# Minibinder variants against the antitoxin SocA-like Panacea domain

The target was an antitoxin SocA-like Panacea domain-containing protein from Bacteroidota.

Target sequence: MKSIDLGHIVTHFINQKGDTISHKKLHKLIYYVEAWNLVHLNIPIVDENFEAWVHGPVIPQLYQELKEFGFNDIKVVNDEFDTVDEEIEAIIRKNNLTTDQLDLIYSVLNKYGGLNSLELELLTHNEVPWIEARNGYAPHQPCNNIITKERMKEFYSAMN

Starting binder: QFFSKKLSKREQLEEKYKALLRLLKIYQIIIAEEINTDLPAAKENMKELQTIKKQIKETKEKLQ

Folding the sequences together gives this model.
């Protein structure tokens, strides 16, 4: 599925708890959803790749989409649907999400969704996939190196 | 996490404190560059910098 569609699911989950979500936190939650999907379901769920940016893993296309419209502007899609719940159900059908995929998404969001953006940033900075992709870059230096999904699967599999 | 399985609670707080200090330095450098090249990003990172400073203070208090 496209990361923007998963972004709607993630934001809905956080908003239902009475919270708001920053674009930095959204990227990290999507990253962990992909990481654990690779580990437990052996296939990617996110179409795009992550780059090792200064603040952690980022999908460049998603960053640009969020920057241009903001996450509230993505709610303009709500004009096509009567409710946010109807929009989420349509995303699930559009992407043919299985019960196992949905259970895993919500399990990951329950595990990490209580962490703030800074805590998630610190967490990714201490993990091999991001660290290795930063190889040869200073901590503050912009980097476009890909965090490979193979490396994500390897690292997070070993954490079990 | 990998580190947390081998570290005491105090050692985890010490590692968090060190990581926050490194992150504070990174944010200061980036903000100085972004003020001239991407003001919206600079403003966002200034907000995060205040959160980092708050977490540094709280973590230091827990270590006392």
């Amino acid at each position: 599925m496209k990361s923007i569609d998963l972004g709607h699911i993630v934001t809905h989950f956080i908003n239902q708890k009475g919270d708001t979500i920053s674009h930095k936190k959204l990227h990290k939650l999507i990253y962990y959803v992909e990481a654990w999907n690779l580990v437990h379901l052996n296939i990617p769920i996110v179409d795009e790749n992550f780059e090792a940016w200064v603040h952690g893993p980022v999908i460049p296309q998603l960053y640009q989409e969020l920057k241009e419209f903001g996450f509230n502007d993505i709610k303009v899609v709500n004009d096509e649907f009567d409710t946010v719940d109807e929009e989420i159900e349509a995303i699930i059908r559009k992407n043919n999400l299985t019960t196992d995929q949905l259970d895993l998404i919500y399990s990951v969001l329950n595990k990490y969704g209580g962490l703030n953006s800074l805590e998630l940033e610190l967490l990714t900075h201490n993990e091999v996939p991001w660290i290795e992709a930063r190889n040869g870059y200073a901590p503050h230096q912009p980097c476009n190196n890909i965090i490979t999904k193979e490396r994500m699967k390897e690292f997070y599999s070993a954490m079990n | 996490q990998f580190f947390s399985k081998k570290l005491s609670k105090r050692e985890q707080l010490e590692e968090k404190y060190k990581a926050l200090l490194r992150l504070l330095k990174i944010y200061q450098i980036i903000i100085a560059e972004e003020i001239n090249t991407d003001l919206p990003a600079a403003k966002e990172n200034m907000k995060e910098l205040q959160t980092i400073k708050k977490q540094i203070k709280e973590t230091k208090e827990k270590l006392q």

All structures and binding changes were predicted by computer rather than measured at the bench.

## I29S and N45I

The mutant carrying I29S and N45I ranked worse than the starting design. Ile29, in the binder's first helix, had rested against target His140, while Asn45, in its second, had hydrogen-bonded to target Lys24. Serine offers little packing surface and isoleucine's side chain cannot accept a hydrogen bond, so either edit could explain why no reliable complex was predicted.

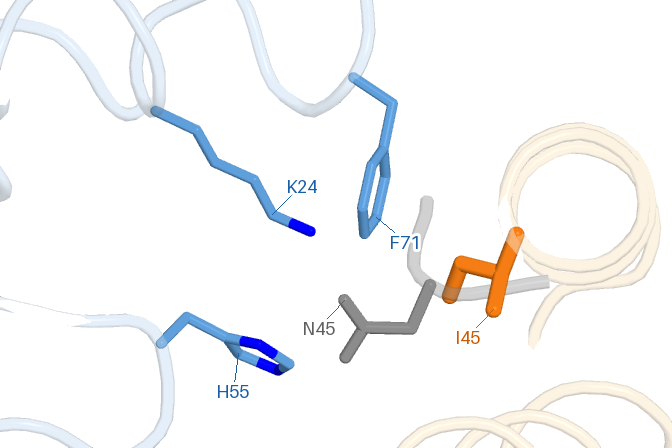
N45I near target Lys24, His55 and Phe71, with the old side chain gray, the new one orange and target residues blue. The close-ups each come from a single predicted structure, whose polar contacts are dashed; some don't hold up in repeat predictions, and the text doesn't count them.

## L23F

L23F was predicted to be harmless, ranking about level with the start, and was not kept. In the first helix, binder Leu23 lay against target Leu118, Glu121 and Leu122. The larger phenylalanine ring retained those contacts and reached target His125, without any evident benefit.

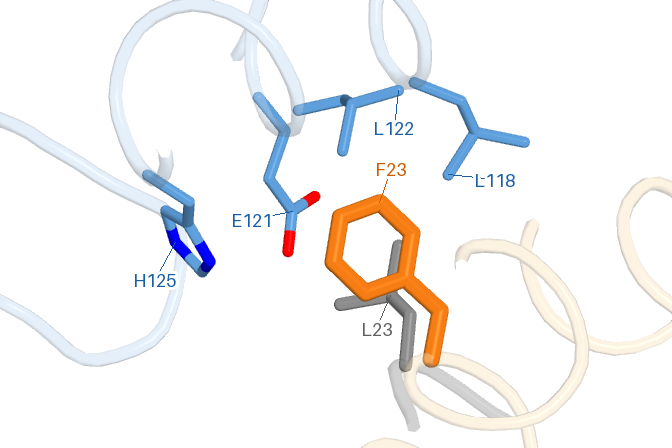
L23F beside target Leu118, Glu121, Leu122 and His125.

## L23M

With L23M, predicted affinity was essentially unchanged, and the start remained the best design so far. Methionine touched target Glu121, Leu122 and His125 but left Leu118, and binder Glu44 stopped packing against target His23. Position 23 appeared to accept hydrophobic side chains of different shapes.

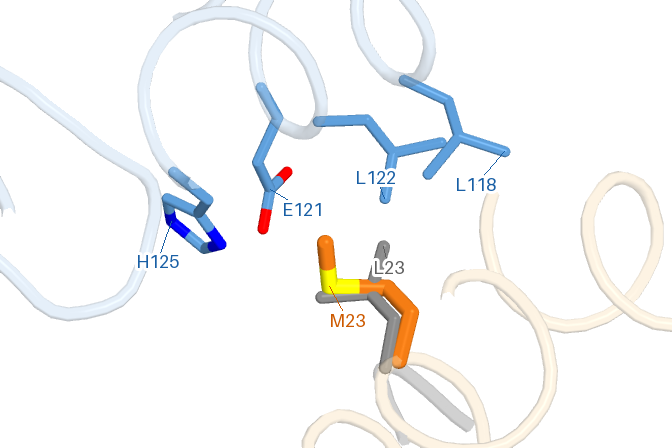
L23M beside target Leu118, Glu121, Leu122 and His125.

## Q1N and N45R

Together, Q1N and N45R were inferior to the start by the score. Gln1, in the binder's N-terminal loop, had contacted target Met159, and binder Asn45 had bonded to target Lys24. The mutant could not be placed with confidence. Arginine may have been repelled by the lysine's positive charge, though its effect was not separated from that of Q1N.

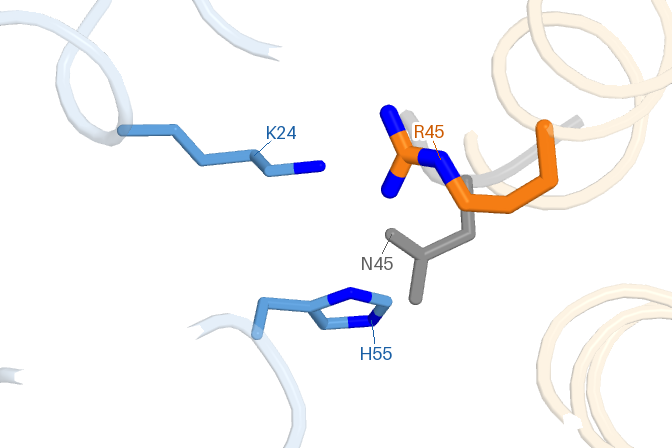
N45R near target Lys24 and His55.

## Y27S and E44L

Predicted affinity fell when Y27S and E44L were applied to the start. The binder's first-helix Tyr27 had both packed against and hydrogen-bonded to target His55 and Glu121, and its second-helix Glu44 had done the same with target His23. No dependable binding mode emerged. Serine was probably too short to replace tyrosine, and leucine lacks a polar group, so both were plausible causes.

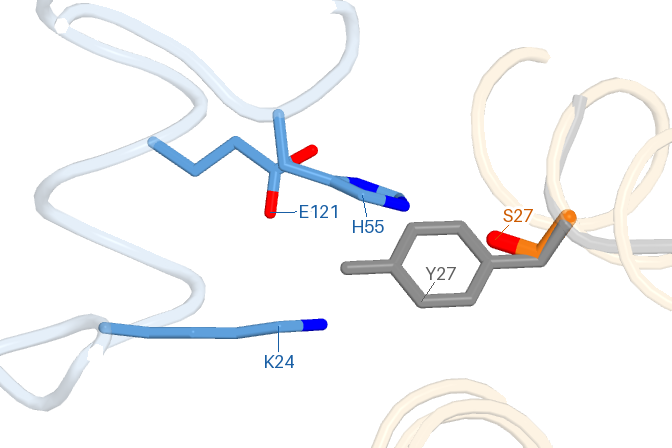
Y27S with target Lys24, His55 and Glu121.

## D38W and E48T

The combination of D38W and E48T was predicted to be harmful relative to the start, and left the binder's placement uncertain. Asp38, in the loop between the binder's helices, had formed a salt bridge with target Lys67 that tryptophan could not reproduce. Second-helix Glu48 had sat near the like charge of target Glu121. If neutral threonine eased that repulsion, the relief was evidently outweighed.

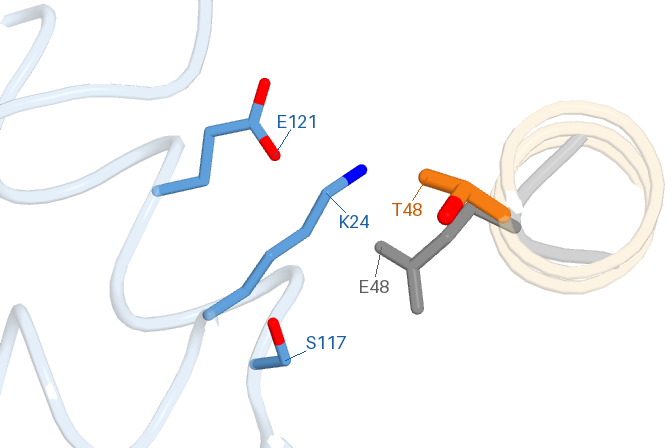
E48T laid onto the earlier design's pose, with target Lys24, Ser117 and Glu121.

## I30K and N45S

I30K with N45S ranked worse than the start. First-helix Ile30 had made a hydrophobic contact with target Val54, and binder Asn45 had reached target Lys24. The prediction settled on no convincing complex, perhaps because lysine brought a charge to a nonpolar spot, or because serine was too short to preserve the hydrogen bond.

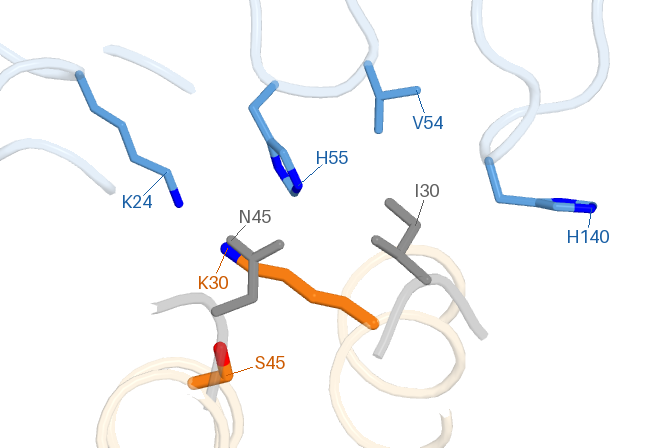
I30K and N45S among target Lys24, Val54, His55 and His140.

## E44D

E44D raised predicted affinity, and this mutant became the best design so far. Aspartate kept glutamate's hydrogen bond and packing with target His23 and also met target Phe71. Elsewhere, binder Glu48 gained a hydrogen bond to target Ser117, and binder Thr51 met target Leu118 as binder Leu23 left it. The same charge on a shorter side chain may have let the second helix sit more snugly.

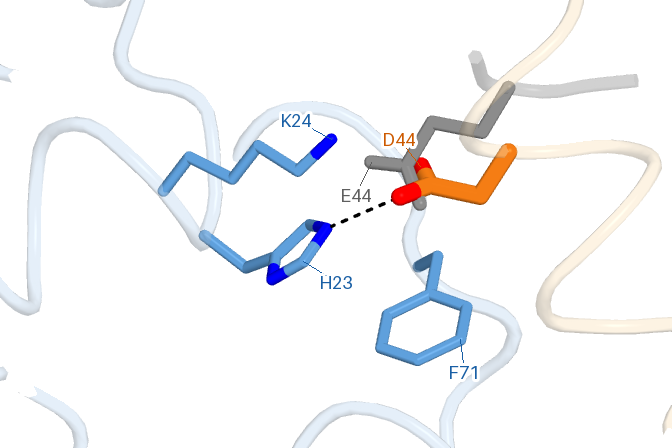
E44D with target His23, Lys24 and Phe71.

## I26Y

I26Y ranked far worse than the E44D design. In the first helix, binder Ile26 had nestled against target Pro139 and His140. With tyrosine there was no trustworthy bound arrangement, suggesting that this target loop could not accommodate a long ring with a polar tip.

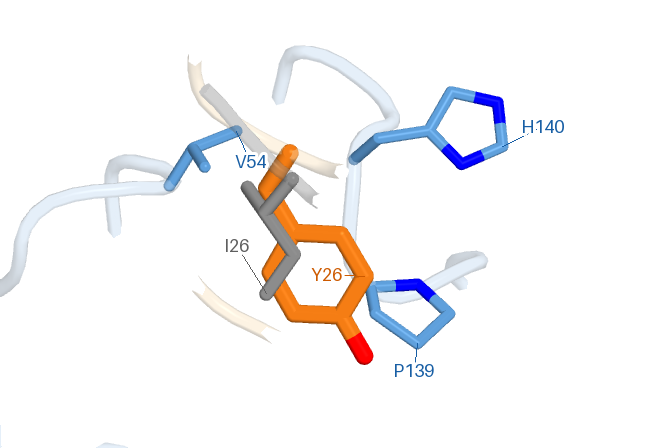
I26Y near target Val54, Pro139 and His140.

## Y27A

Y27A, also made on the E44D design, was predicted to be very harmful. Binder Tyr27 had hydrogen-bonded to target Lys24, His55 and Glu121 while packing against the latter two. Alanine removed both ring and hydroxyl, and the binder could no longer be reliably positioned. This single edit pointed to Tyr27 as an anchor, without distinguishing its packing from its polar role.

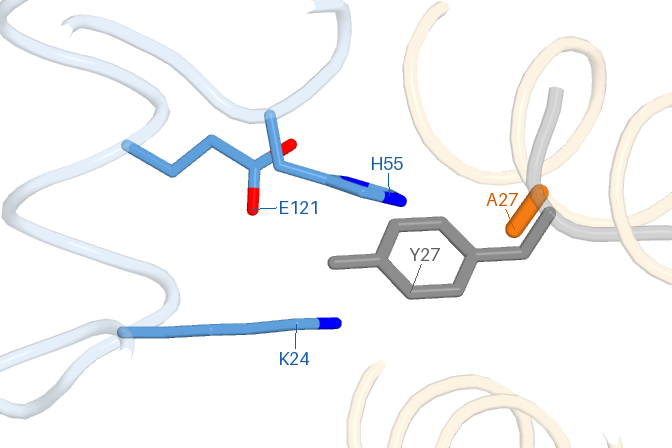
Y27A with target Lys24, His55 and Glu121.

## R22P and I26E

With R22P and I26E, predicted affinity fell far below that of the best design so far. Binder Arg22 had no consistent target partner, but proline could have distorted the first helix. Glutamate at binder position 26 put a charge where isoleucine had met target Pro139 and His140. Either might account for the lack of a credible complex.

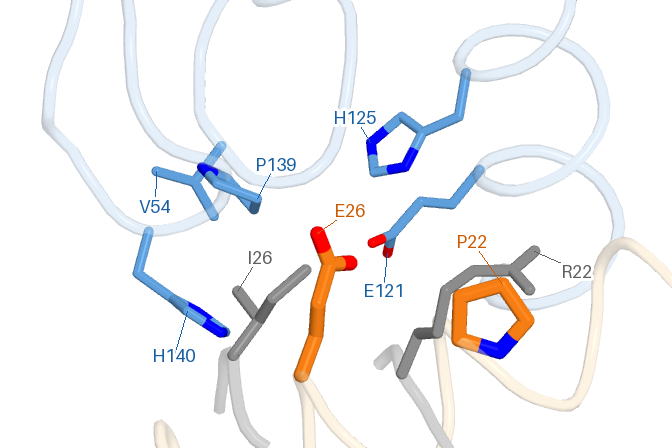
I26E and R22P with target Val54, Glu121, His125, Pro139 and His140.

## E48D

E48D was superior by the score and was carried forward alongside E44D. Binder Glu48 had hydrogen-bonded to target Ser117 and leaned on Leu118. Aspartate exchanged those contacts for a salt bridge with target Lys24. Since the charge was unchanged, the gain probably came from where the shorter side chain held its carboxylate.

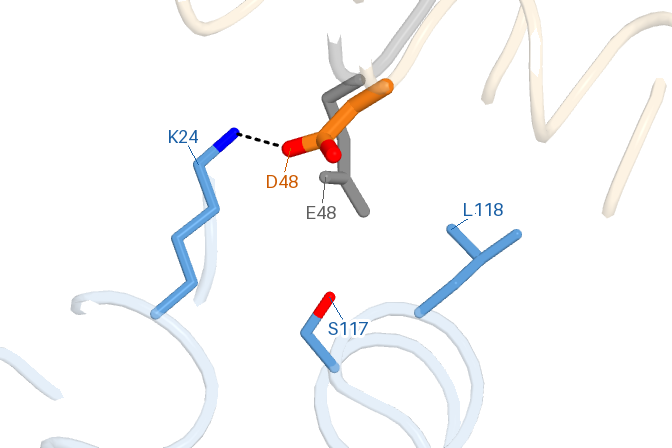
E48D near target Lys24, Ser117 and Leu118.

## A19G and L23F

A19G and L23F were jointly predicted to be helpful, and both joined the best design so far. First-helix Ala19 had packed against target Leu122, which glycine only grazed. Binder Leu23 had by now contacted target Leu118 and Leu122, and phenylalanine added Glu121 and His125. New salt bridges linked binder Lys16 to target Glu119 and binder Asp44 to target Lys24.

L23F alone had made no difference in the starting design. Glycine may have made room for the helix to settle, or the two aspartates may have changed the ring's surroundings, so neither edit could take sole credit.

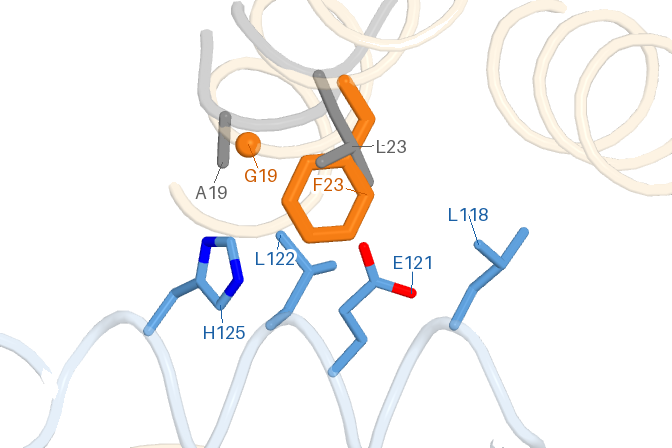
L23F and A19G beside target Leu118, Glu121, Leu122 and His125.

## F3I and L20K

The mutant with F3I and L20K was far inferior by the score to the best design so far. Phe3, in the binder's N-terminal loop, had only brushed target Asn126, whereas first-helix Leu20 had packed against target Leu122. No well-defined binding mode remained. A charge against that leucine seemed the likelier cause, but neither edit was tested alone.

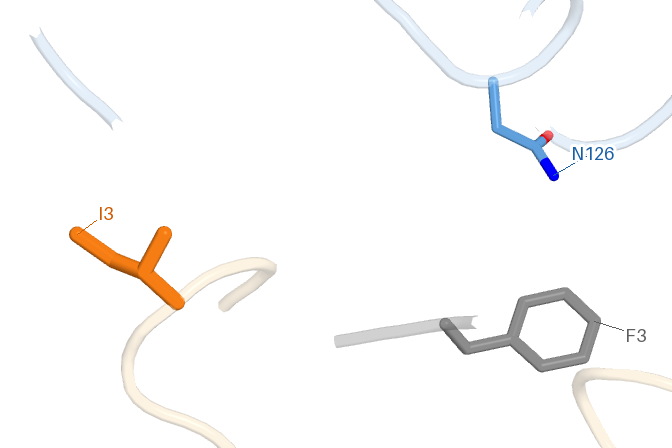
F3I laid onto the earlier design's pose, near target Asn126.

## D48E

D48E sharply lowered predicted affinity relative to the best design so far, so Asp48 stayed. The restored glutamate lay against target Leu118 and lost the salt bridge to target Lys24. This reversal supported the idea that one extra methylene group misplaced the charge.

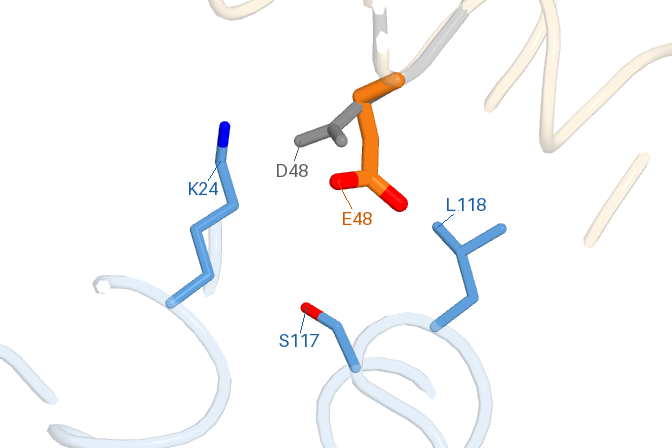
D48E near target Lys24, Ser117 and Leu118.

## I30V and I52L

I30V with I52L ranked better than the best design so far, and both were kept. At binder position 30, the smaller valine contacted target His140 instead of Val54. Second-helix Leu52 rested on target Leu118, as isoleucine had. Binder Tyr27 and Gln55 gained contact with that leucine while binder Phe23 lost it. Binder Lys16 added packing against target Glu119, and Tyr27 gave up its hydrogen bond to target Lys24. The hydrophobic fit may have improved, but these mixed changes did not clearly explain the gain or assign it to one edit.

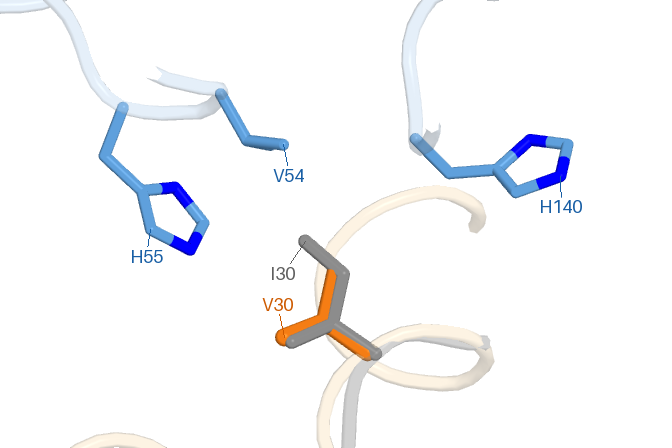
I30V with target Val54, His55 and His140.

## A19G, L23F, I30V, E44D, E48D and I52L combined

The best design overall carried these six edits, ranked far better than the start and had a confidently predicted interface.

Final binder: QFFSKKLSKREQLEEKYKGLLRFLKIYQIVIAEEINTDLPAAKDNMKDLQTLKKQIKETKEKLQ

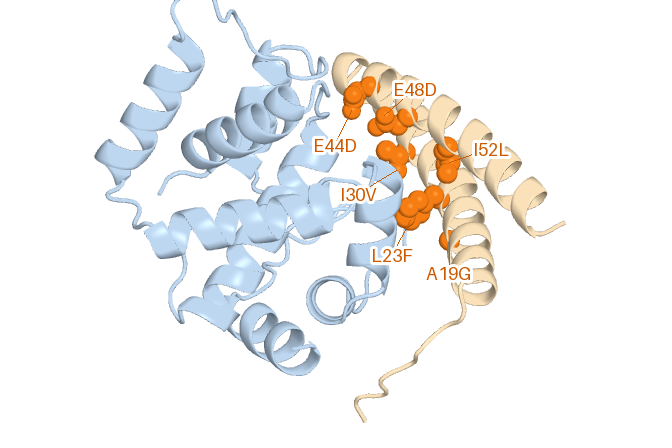
The whole final complex, with the target pale blue, the binder pale orange and side chains that differ from the start as orange spheres.

On the binder's first helix, the predictions favored Tyr27 against target His55 and Glu121, and a compact hydrophobic residue, Ile26, against target Pro139 and His140. Single edits supported both. Around them, nonpolar Leu20 and Phe23 covered target Leu122, with Gly19 nearby, while Ile29 and Val30 met target His140 and positively charged Lys16 paired with target Glu119.

On the second helix, the predictions favored short acids, with aspartate outranking glutamate at both 44 and 48. These residues and Asn45 converged on target Lys24, while binder Leu52 and Gln55 covered target Leu118. In the connecting loop, Asp38 paired with target Lys67.

The clearest things to avoid were tyrosine at binder position 26, truncation at 27 and glutamate at 48. Evidence from paired edits, and therefore less certain, also argued against charges at 20, 26 or 30, proline at 22, and replacing Ile29, Asp38 or Asn45.